Minibinder design against a Salinimicrobium choice-of-anchor E domain protein

The target was a choice-of-anchor E domain-containing protein from Salinimicrobium, and the sequence used may be only one domain of it. The binder was a helical minibinder of 77 residues.

Target sequence: MIKNITFSKIIGLTILCFSASFSALSQNTAVNFGELLNSPVTSSGQFSKNDVEELSGLIYDLNPTIFIGSSGYKILGEEAPVKAELSAGNFNRLSTANPGFNNVKLLKMKIESEADFNASFDLSRLQGFENLEYVFVECTFECSTTRIENMFSNIGNLKVLYIISTPE

Starting binder: MSEFEKKMLEFAKEVAKIAPGKSLSEVEKIVEFLIEGQEPKDAVDNFVFWARYQLKNMDDEKREILRRRRKELLAAI

Modelled complex:
Amino acid sequence: MIKNITFSKIIGLTILCFSASFSALSQNTAVNFGELLNSPVTSSGQFSKNDVEELSGLIYDLNPTIFIGSSGYKILGEEAPVKAELSAGNFNRLSTANPGFNNVKLLKMKIESEADFNASFDLSRLQGFENLEYVFVECTFECSTTRIENMFSNIGNLKVLYIISTPE
Amino acid sequence: MSEFEKKMLEFAKEVAKIAPGKSLSEVEKIVEFLIEGQEPKDAVDNFVFWARYQLKNMDDEKREILRRRRKELLAAI
């Protein structure tokens, strides 16, 4: 009786742990967007075909954008911004709400040097991003994928993606 | 128009010649948007980022075009 109960618990626990592990990994693992574009469809992953099409449009199409710079913000486009862009050194500016943040679906952040990884990228500190779905990191040098995968904290339900795009 | 802006528009023309499915007008609108929205270095880098996607099957010749134009533009800032 004890042996049978222990066996049943081990099997049930193993199945539950397996399912929990996949779910946690999906929520917390940054995705290589270059690889995602080369996959026809990710039927069981974080991203549907529609998600990939939406992401590509947000990243590459001409969208209403708020640019977050060291000296202030600039909004371009005829409609409320759906995209926000910044260099990593300006991340702390996202902690002060701006009306231009409300409709942003994708935040694009550029990492230009190893030193940029020394900042704290706590996503719970974002203020006013009521509709944010995607955090997209462009690394412009041969940065470590491990550094990118570990750079954010408090990701919540946000989908984190990256590309390594060296200029030379 | 500044020397930087002239060089960015010449870069746009070169990209438009080799980017499938993009007209010169479409590429020029991207360049104008980036120049208006960002500092010159960031505008150059973001245009190269966009162009790499539009050029599709990247080869050494396309990489050399992008590298040469980026270097030229950064020197003109």
């Amino acid at each position: 009786m004890i042996k049978n109960i222990t066996f049943s618990k081990i099997i049930g626990l193993t199945i539950l742990c397996f399912s929990a592990s996949f779910s946690a990994l999906s929520q917390n693992t940054a995705v290589n967007f270059g690889e995602l574009l080369n996959s026809p469809v990710t039927s069981s992953g974080q991203f549907s075909k529609n998600d990939v099409e939406e992401l590509s449009g947000l990243i590459y199409d001409l969208n209403p954008t708020i640019f977050i710079g060291s000296s202030g913000y600039k909004i371009l486009g005829e409609e409320a911004p759906v995209k926000a862009e910044l260099s990593a050194g300006n991340f702390n500016r996202l902690s002060t709400a701006n009306p231009g943040f409300n409709n942003v679906k994708l935040l694009k952040m550029k990492i230009e040097s190893e030193a940029d990884f020394n900042a704290s990228f706590d996503l719970s500190r974002l203020q006013g991003f009521e509709n944010l779905e995607y955090v997209f990191v462009e690394c412009t040098f041969e940065c470590s994928t491990t550094r990118i995968e570990n750079m954010f904290s408090n990701i919540g339900n946000l989908k984190v993606l990256y590309i390594i795009s060296t200029p030379e | 128009m500044s020397e930087f802006e002239k060089k960015m528009l010449e870069f746009a023309k070169e990209v438009a010649k080799i980017a499938p499915g993009k007209s010169l007008s479409e590429v020029e609108k991207i360049v104008e948007f980036l120049i208006e929205g960002q500092e010159p270095k960031d505008a150059v880098d973001n245009f190269v980022f966009w162009a790499r996607y539009q050029l599709k099957n990247m080869d050494d010749e396309k990489r050399e075009i992008l590298r040469r134009r980026r270097k030229e533009l950064l020197a003109a800032i």

The site on the target combined helix residues (L37, I59, Y60), a loop carrying L62, and a set of strands bearing both hydrophobic side chains (F67, L76, F136, I163) and charged ones (K74, E85, K108, K110, E138). It also took in E112 and the end of the chain, S165 to E168. The binder faced this surface with its second, third and fourth helices.

All structures and binding outcomes described here came from computation, and none was measured. Each candidate carried one or more replacements in the binder and was compared with the baseline, the best design up to that point.

1. The complex of the target with the binder bearing R67→I was predicted to be about as tight as the baseline complex. Binder R67, in the fourth helix, lay against target E168, and isoleucine did the same. Although arginine can pair with glutamate, no salt bridge was modelled here, which may explain why giving up the charge made so little difference. The starting design remained the baseline.

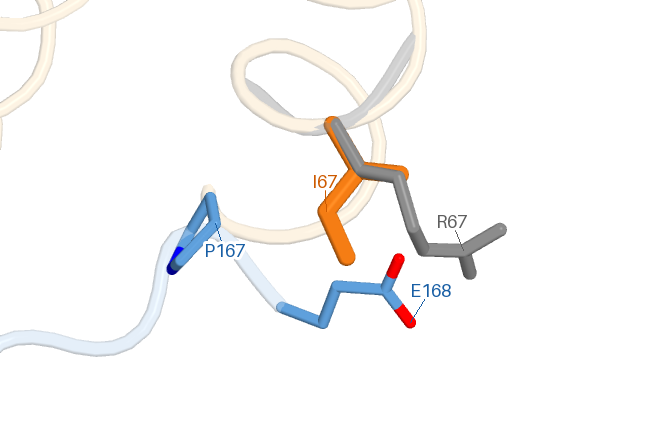
R67→I near target P167 and E168, with the old side chain in gray, the new one in orange and target residues in blue. In every panel, a dashed line is a polar contact in that particular model; the text goes by what most predictions agree on, which may be fewer bonds.

2. The K41→R + R70→H variant was expected to bind the target much more weakly than the baseline. In the third helix, arginine at binder position 41 kept the salt bridge that lysine had made with target E112. In the fourth, R70 had rested against target P167, whereas the shorter histidine made no lasting contact. Binder N46 also gained a hydrogen bond to target K108. The lost proline contact was a possible cause, but neither replacement was tried alone, and the pair was dropped.

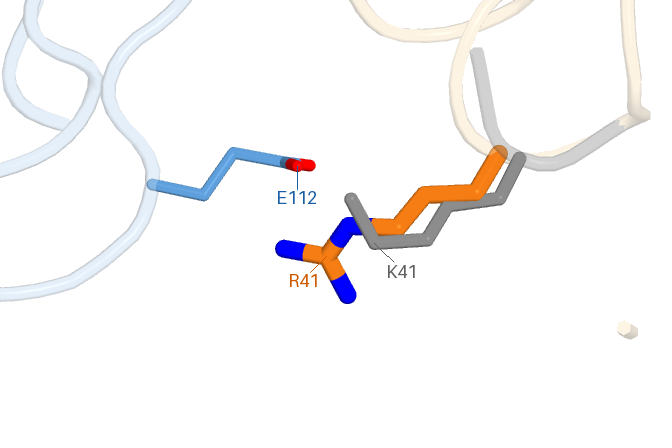
K41→R beside target E112.

3. With W50→Y, the binder was predicted to bind less strongly. Binder W50, in the third helix, lay against target Y60 and made a hydrogen bond to its backbone. Tyrosine lost the bond and only grazed Y60. It is also aromatic and can donate a hydrogen bond, but its ring is smaller and its donor sits elsewhere, so the shape of tryptophan probably mattered. W50 stayed.

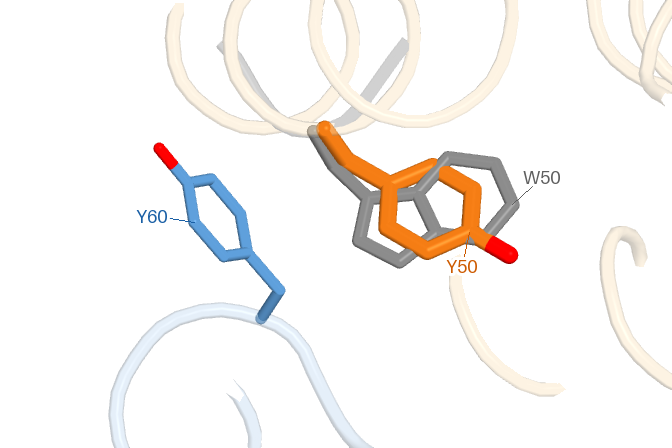
W50→Y beside target Y60.

4. The Y53→R replacement severely compromised predicted affinity. Binder Y53, further along the third helix, had nestled against target L37 and Y60. With arginine there, the binder could not be placed on the target with confidence, so no new contacts could be read. A flexible, charged side chain was probably a poor substitute for an aromatic ring on this hydrophobic patch. Y53 was retained.

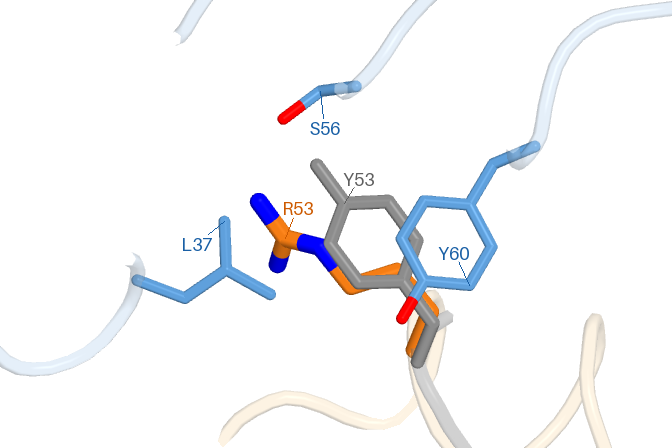
Y53→R among target L37, S56 and Y60.

5. For R52→Y, the takeaway was that predicted binding deteriorated sharply. Binder R52, in the third helix, had made hydrogen bonds to the backbone of target T166 and P167. The tyrosine variant yielded no reliable model of the complex. Arginine offers several donors on a long, flexible arm, which suits backbone carbonyls, and a rigid ring with one hydroxyl may have been unable to take its place. The baseline was unchanged.

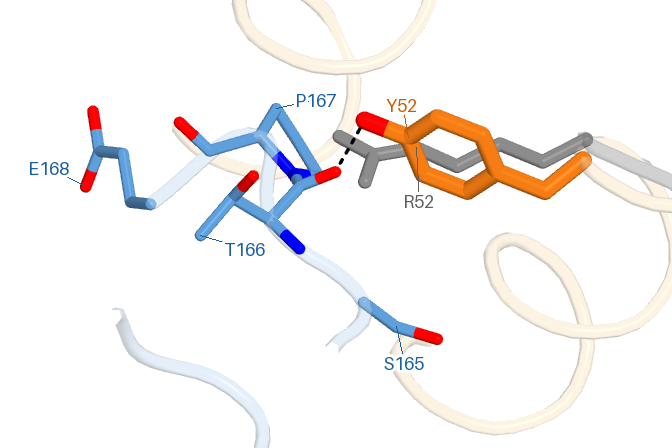
R52→Y beside the target stretch from S165 to E168.

6. Once D45→L was made, the binder was expected to grip the target more loosely than the baseline did. Binder D45, in the third helix, sat close to the like charge of target E112. Leucine removed that pairing and leaned against target K110, while binder N46 gained a hydrogen bond to the same lysine. These apparently helpful changes did not explain the result. Possibly the aspartate suited this charged area better than its nearness to E112 suggested. D45 was kept.

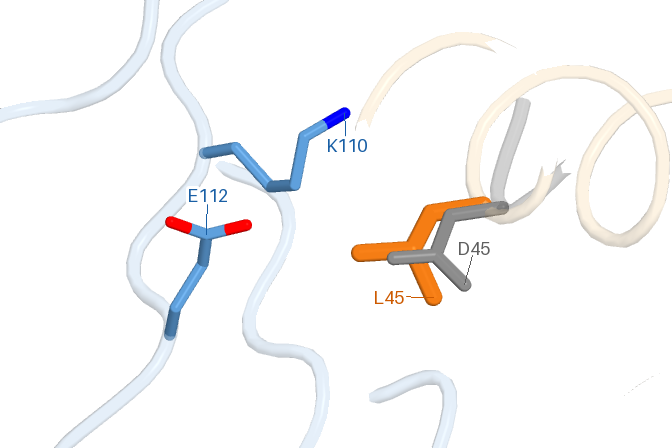
D45→L near target K110 and E112.

7. The complex formed with the N46→K binder was predicted to be far looser than the baseline complex. Binder N46, in the third helix, had a hydrogen bond to target E85, and with lysine the docking became too uncertain to interpret. A positive charge might seem a good partner for E85, but target K108 and K110 were also close. Repulsion from them, or the added length, may have outweighed any attraction. The replacement was discarded.

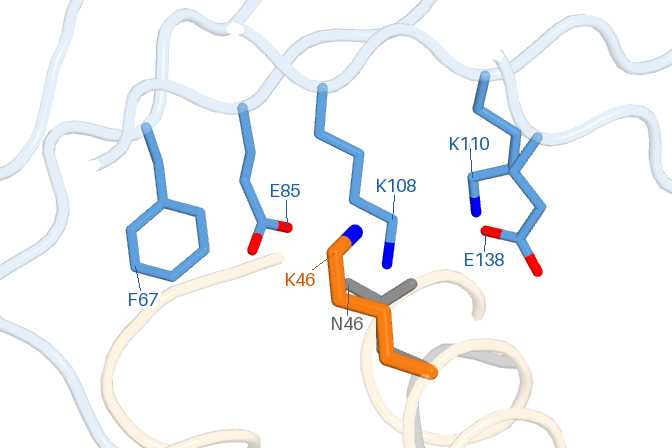
N46→K among target F67, E85, K108, K110 and E138.

8. The N46→A + R70→Y variant was expected to bind far more weakly than the baseline. Alanine at binder position 46 gave up the hydrogen bond to target E85 and touched target F67 instead, while tyrosine at 70 did not keep the contact with target P167. The binder also shifted, so that its I30 left target L62 and its F33 left target T65 and F67. The disturbance thus reached the second helix, though it could not be assigned to either replacement. Neither was carried forward.

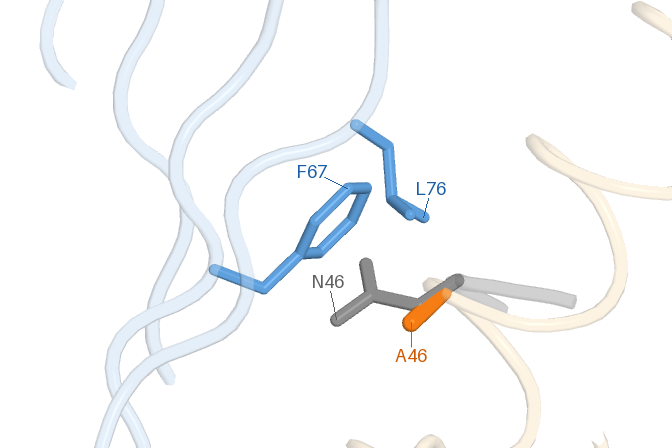
N46→A near target F67 and L76, with the old binder laid onto the new pose.

9. With F33→T, the binder was predicted to bind much less strongly. Binder F33, in the second helix, spanned target L62, T65, F67 and L76, but the small, polar threonine reached only the leucines. Binder E36 also lost its backbone hydrogen bond to target K74 and its contact with L76, and binder W50 no longer lay against target Y60. This suggested that the phenyl ring both filled a hydrophobic patch and kept other parts of the binder seated. F33 stayed.

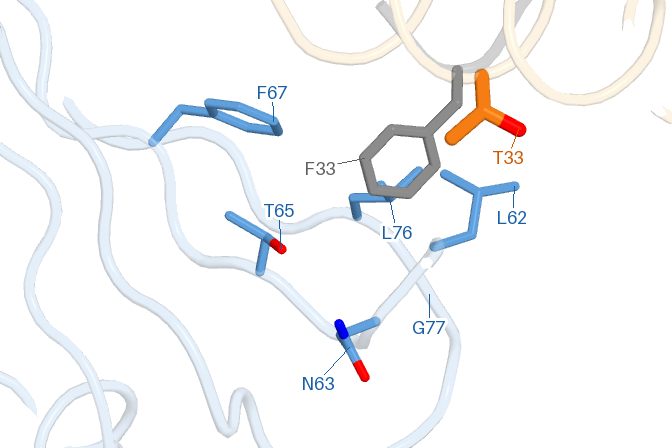
F33→T among target L62, T65, F67 and L76.

10. The V31→A replacement boosted predicted affinity. Binder position 31, in the second helix, had no persistent contact with the target as either valine or alanine. Binder N46 gained a hydrogen bond to target K108, but that bond had also appeared in candidate 2 and so was no guarantee of improvement. Alanine favors helices more than valine does, and the benefit may have been indirect. This candidate became the baseline.

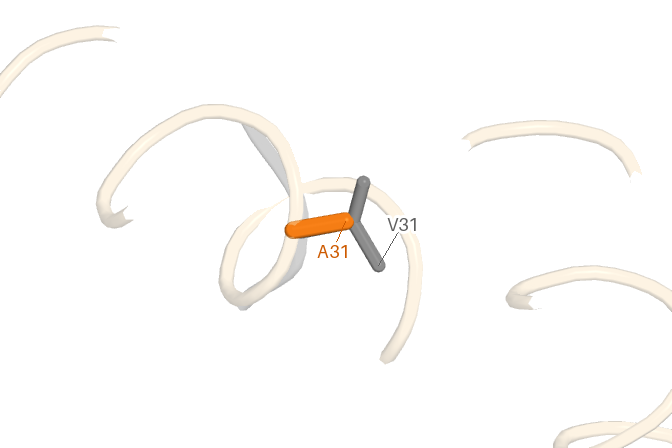
V31→A, with no target residue close enough to be drawn.

11. For R63→Y, the upshot was a steep decline in predicted binding. Neither arginine nor tyrosine at binder position 63, in the fourth helix, touched the target consistently, so the contacts offered no explanation. An effect on the binder's own fold or on its charge was conceivable. The baseline kept R63.

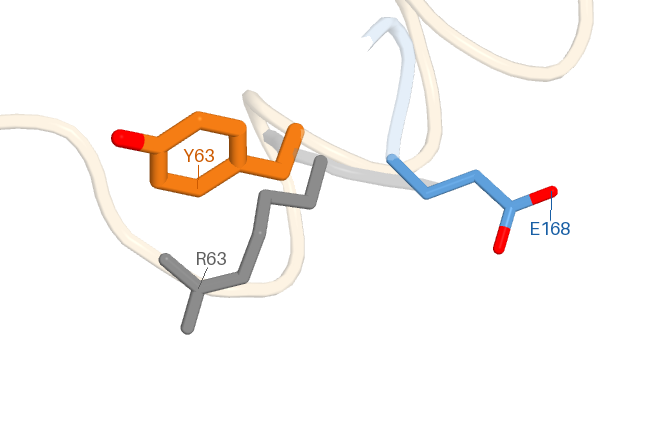
R63→Y near target E168.

12. Once F33→T was made on the baseline that now carried A31, the binder was expected to grip the target far more loosely. As in candidate 9, threonine kept target L62 and L76 but missed T65 and F67. Binder E36 again came away from target K74 and L76, and binder W50 lost its packing against target Y60. The alanine two positions away evidently did not make up for the missing ring, and F33 was retained.

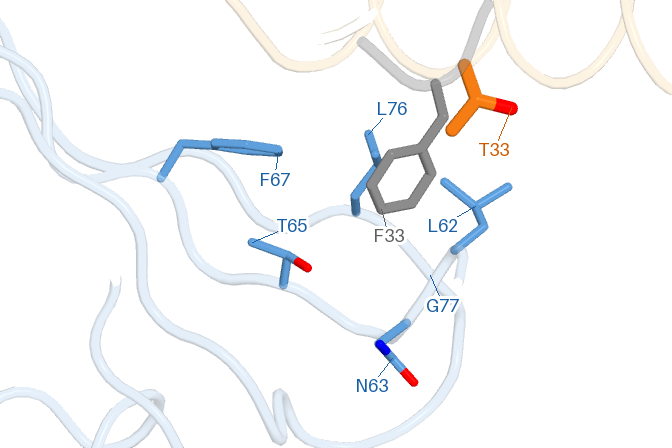
F33→T in the A31 binder, among target L62, T65, F67 and L76.

13. The complex with the binder bearing F33→E + E36→K was predicted to be much looser than the baseline complex. No dependable arrangement emerged to replace the hydrophobic contacts of binder F33 or those of binder E36 with target K74 and L76. Glutamate would have put a charge on a largely nonpolar patch, and lysine would have brought a positive charge toward target K74. Either could have contributed, and both were dropped.

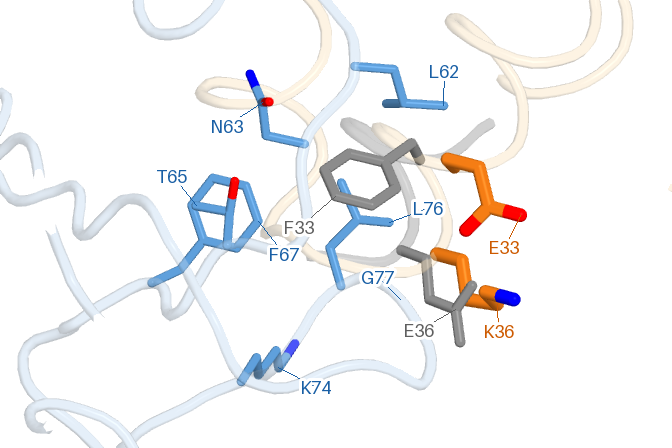
F33→E + E36→K near target L62, T65, F67, K74 and L76.

14. The S25→E + N46→D variant was expected to bind the target more tightly than the baseline. Binder position 25, in the second helix, stayed clear of the target before and after. At position 46, hydrogen bonds to target E85 and K108 gave way to a salt bridge with K108, although the aspartate now sat near the like charges of target E85 and E138. Together with the result for lysine in candidate 7, this suggested that the target's positive charges mattered more at this spot. However, N46→D was not tested alone, and E25 may have contributed. Both replacements entered the baseline.

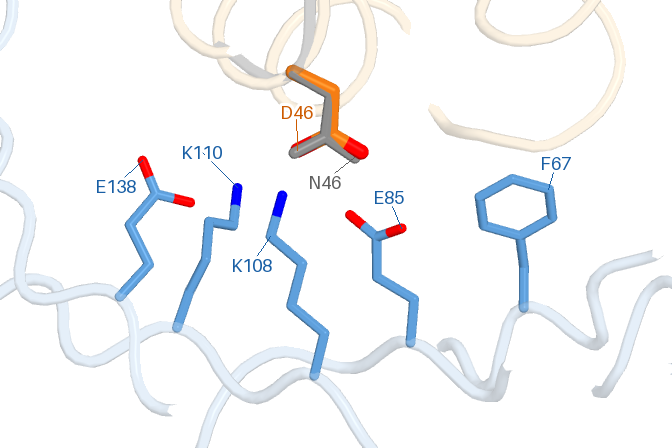
N46→D among target F67, E85, K108, K110 and E138.

15. With I30→M, the binder was predicted to bind more strongly. Isoleucine and methionine at binder position 30, in the second helix, both lay against target L62, so no new partner accounted for the gain. Methionine is unbranched, flexible and comfortable in a helix, and it may have fitted the leucine more closely. M30 was carried into the baseline.

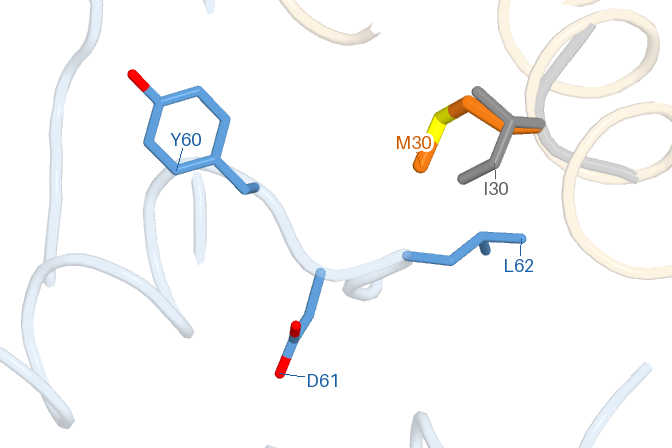
I30→M beside target Y60, D61 and L62.

16. The F33→L + E36→W replacements greatly compromised predicted affinity. Leucine at binder position 33, like threonine earlier, reached target L62 and L76 but not T65 or F67. Tryptophan at 36 kept the backbone hydrogen bond to target K74 and the contact with L76, and added one with target I75. Elsewhere, binder K41 came close to the like charge of target K110, and binder F49 lost touch with target S165. The reduced coverage at 33 was a plausible cause, though the effect of the tryptophan could not be separated from it. The pair was dropped.

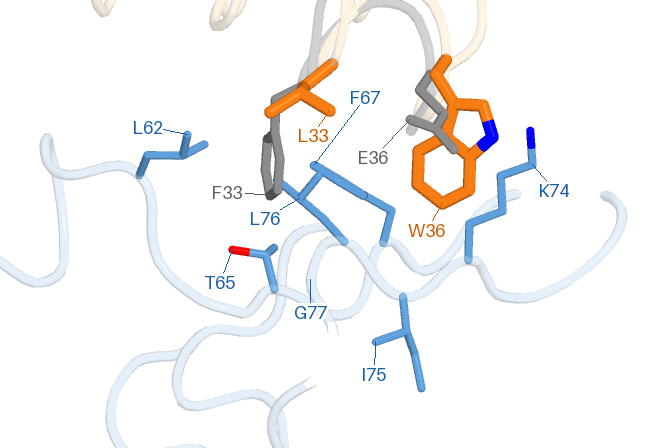
F33→L + E36→W near target L62, T65, F67, K74, I75 and L76.

The best design overall was candidate 15, which carried S25→E + I30→M + V31→A + N46→D. It was predicted to bind far better than the starting design, and its interface was modelled with confidence.

Final binder: MSEFEKKMLEFAKEVAKIAPGKSLEEVEKMAEFLIEGQEPKDAVDDFVFWARYQLKNMDDEKREILRRRRKELLAAI

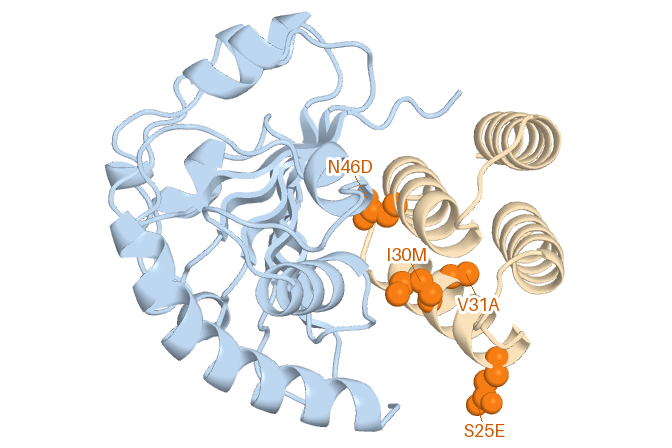
The final complex, with the target in pale blue, the binder in pale orange and the side chains that differ from the start as orange spheres.

Against this target, the predictions favored large aromatic side chains on the hydrophobic patches. Binder F33 covered target L62, T65, F67 and L76, binder W50 lay against target Y60 and bonded to its backbone, and binder Y53 met target L37 and Y60. Binder F49, which was never varied, sat among target I59, Y60, F136, E138, I163 and S165. Methionine was preferred to isoleucine at binder position 30, next to target L62.

In the charged region, the favored design placed binder D46 in salt bridges with target K108 and K110, binder D42 with K110, and binder K41 with target E112. It accepted nearby like charges, including that of binder D45. Away from the interface, the predictions favored A31, while E25 was supported only in combination with D46.

The changes to avoid, by these predictions, were smaller or charged side chains at the binder's tested aromatic positions, lysine at 46, leucine at 45, and tyrosine in place of R52 or R63, even though neither arginine was among the final design's steady contacts. Binder R70, against target P167, was safest left alone, although it was only ever changed as part of a pair. Position 67 tolerated either arginine or isoleucine.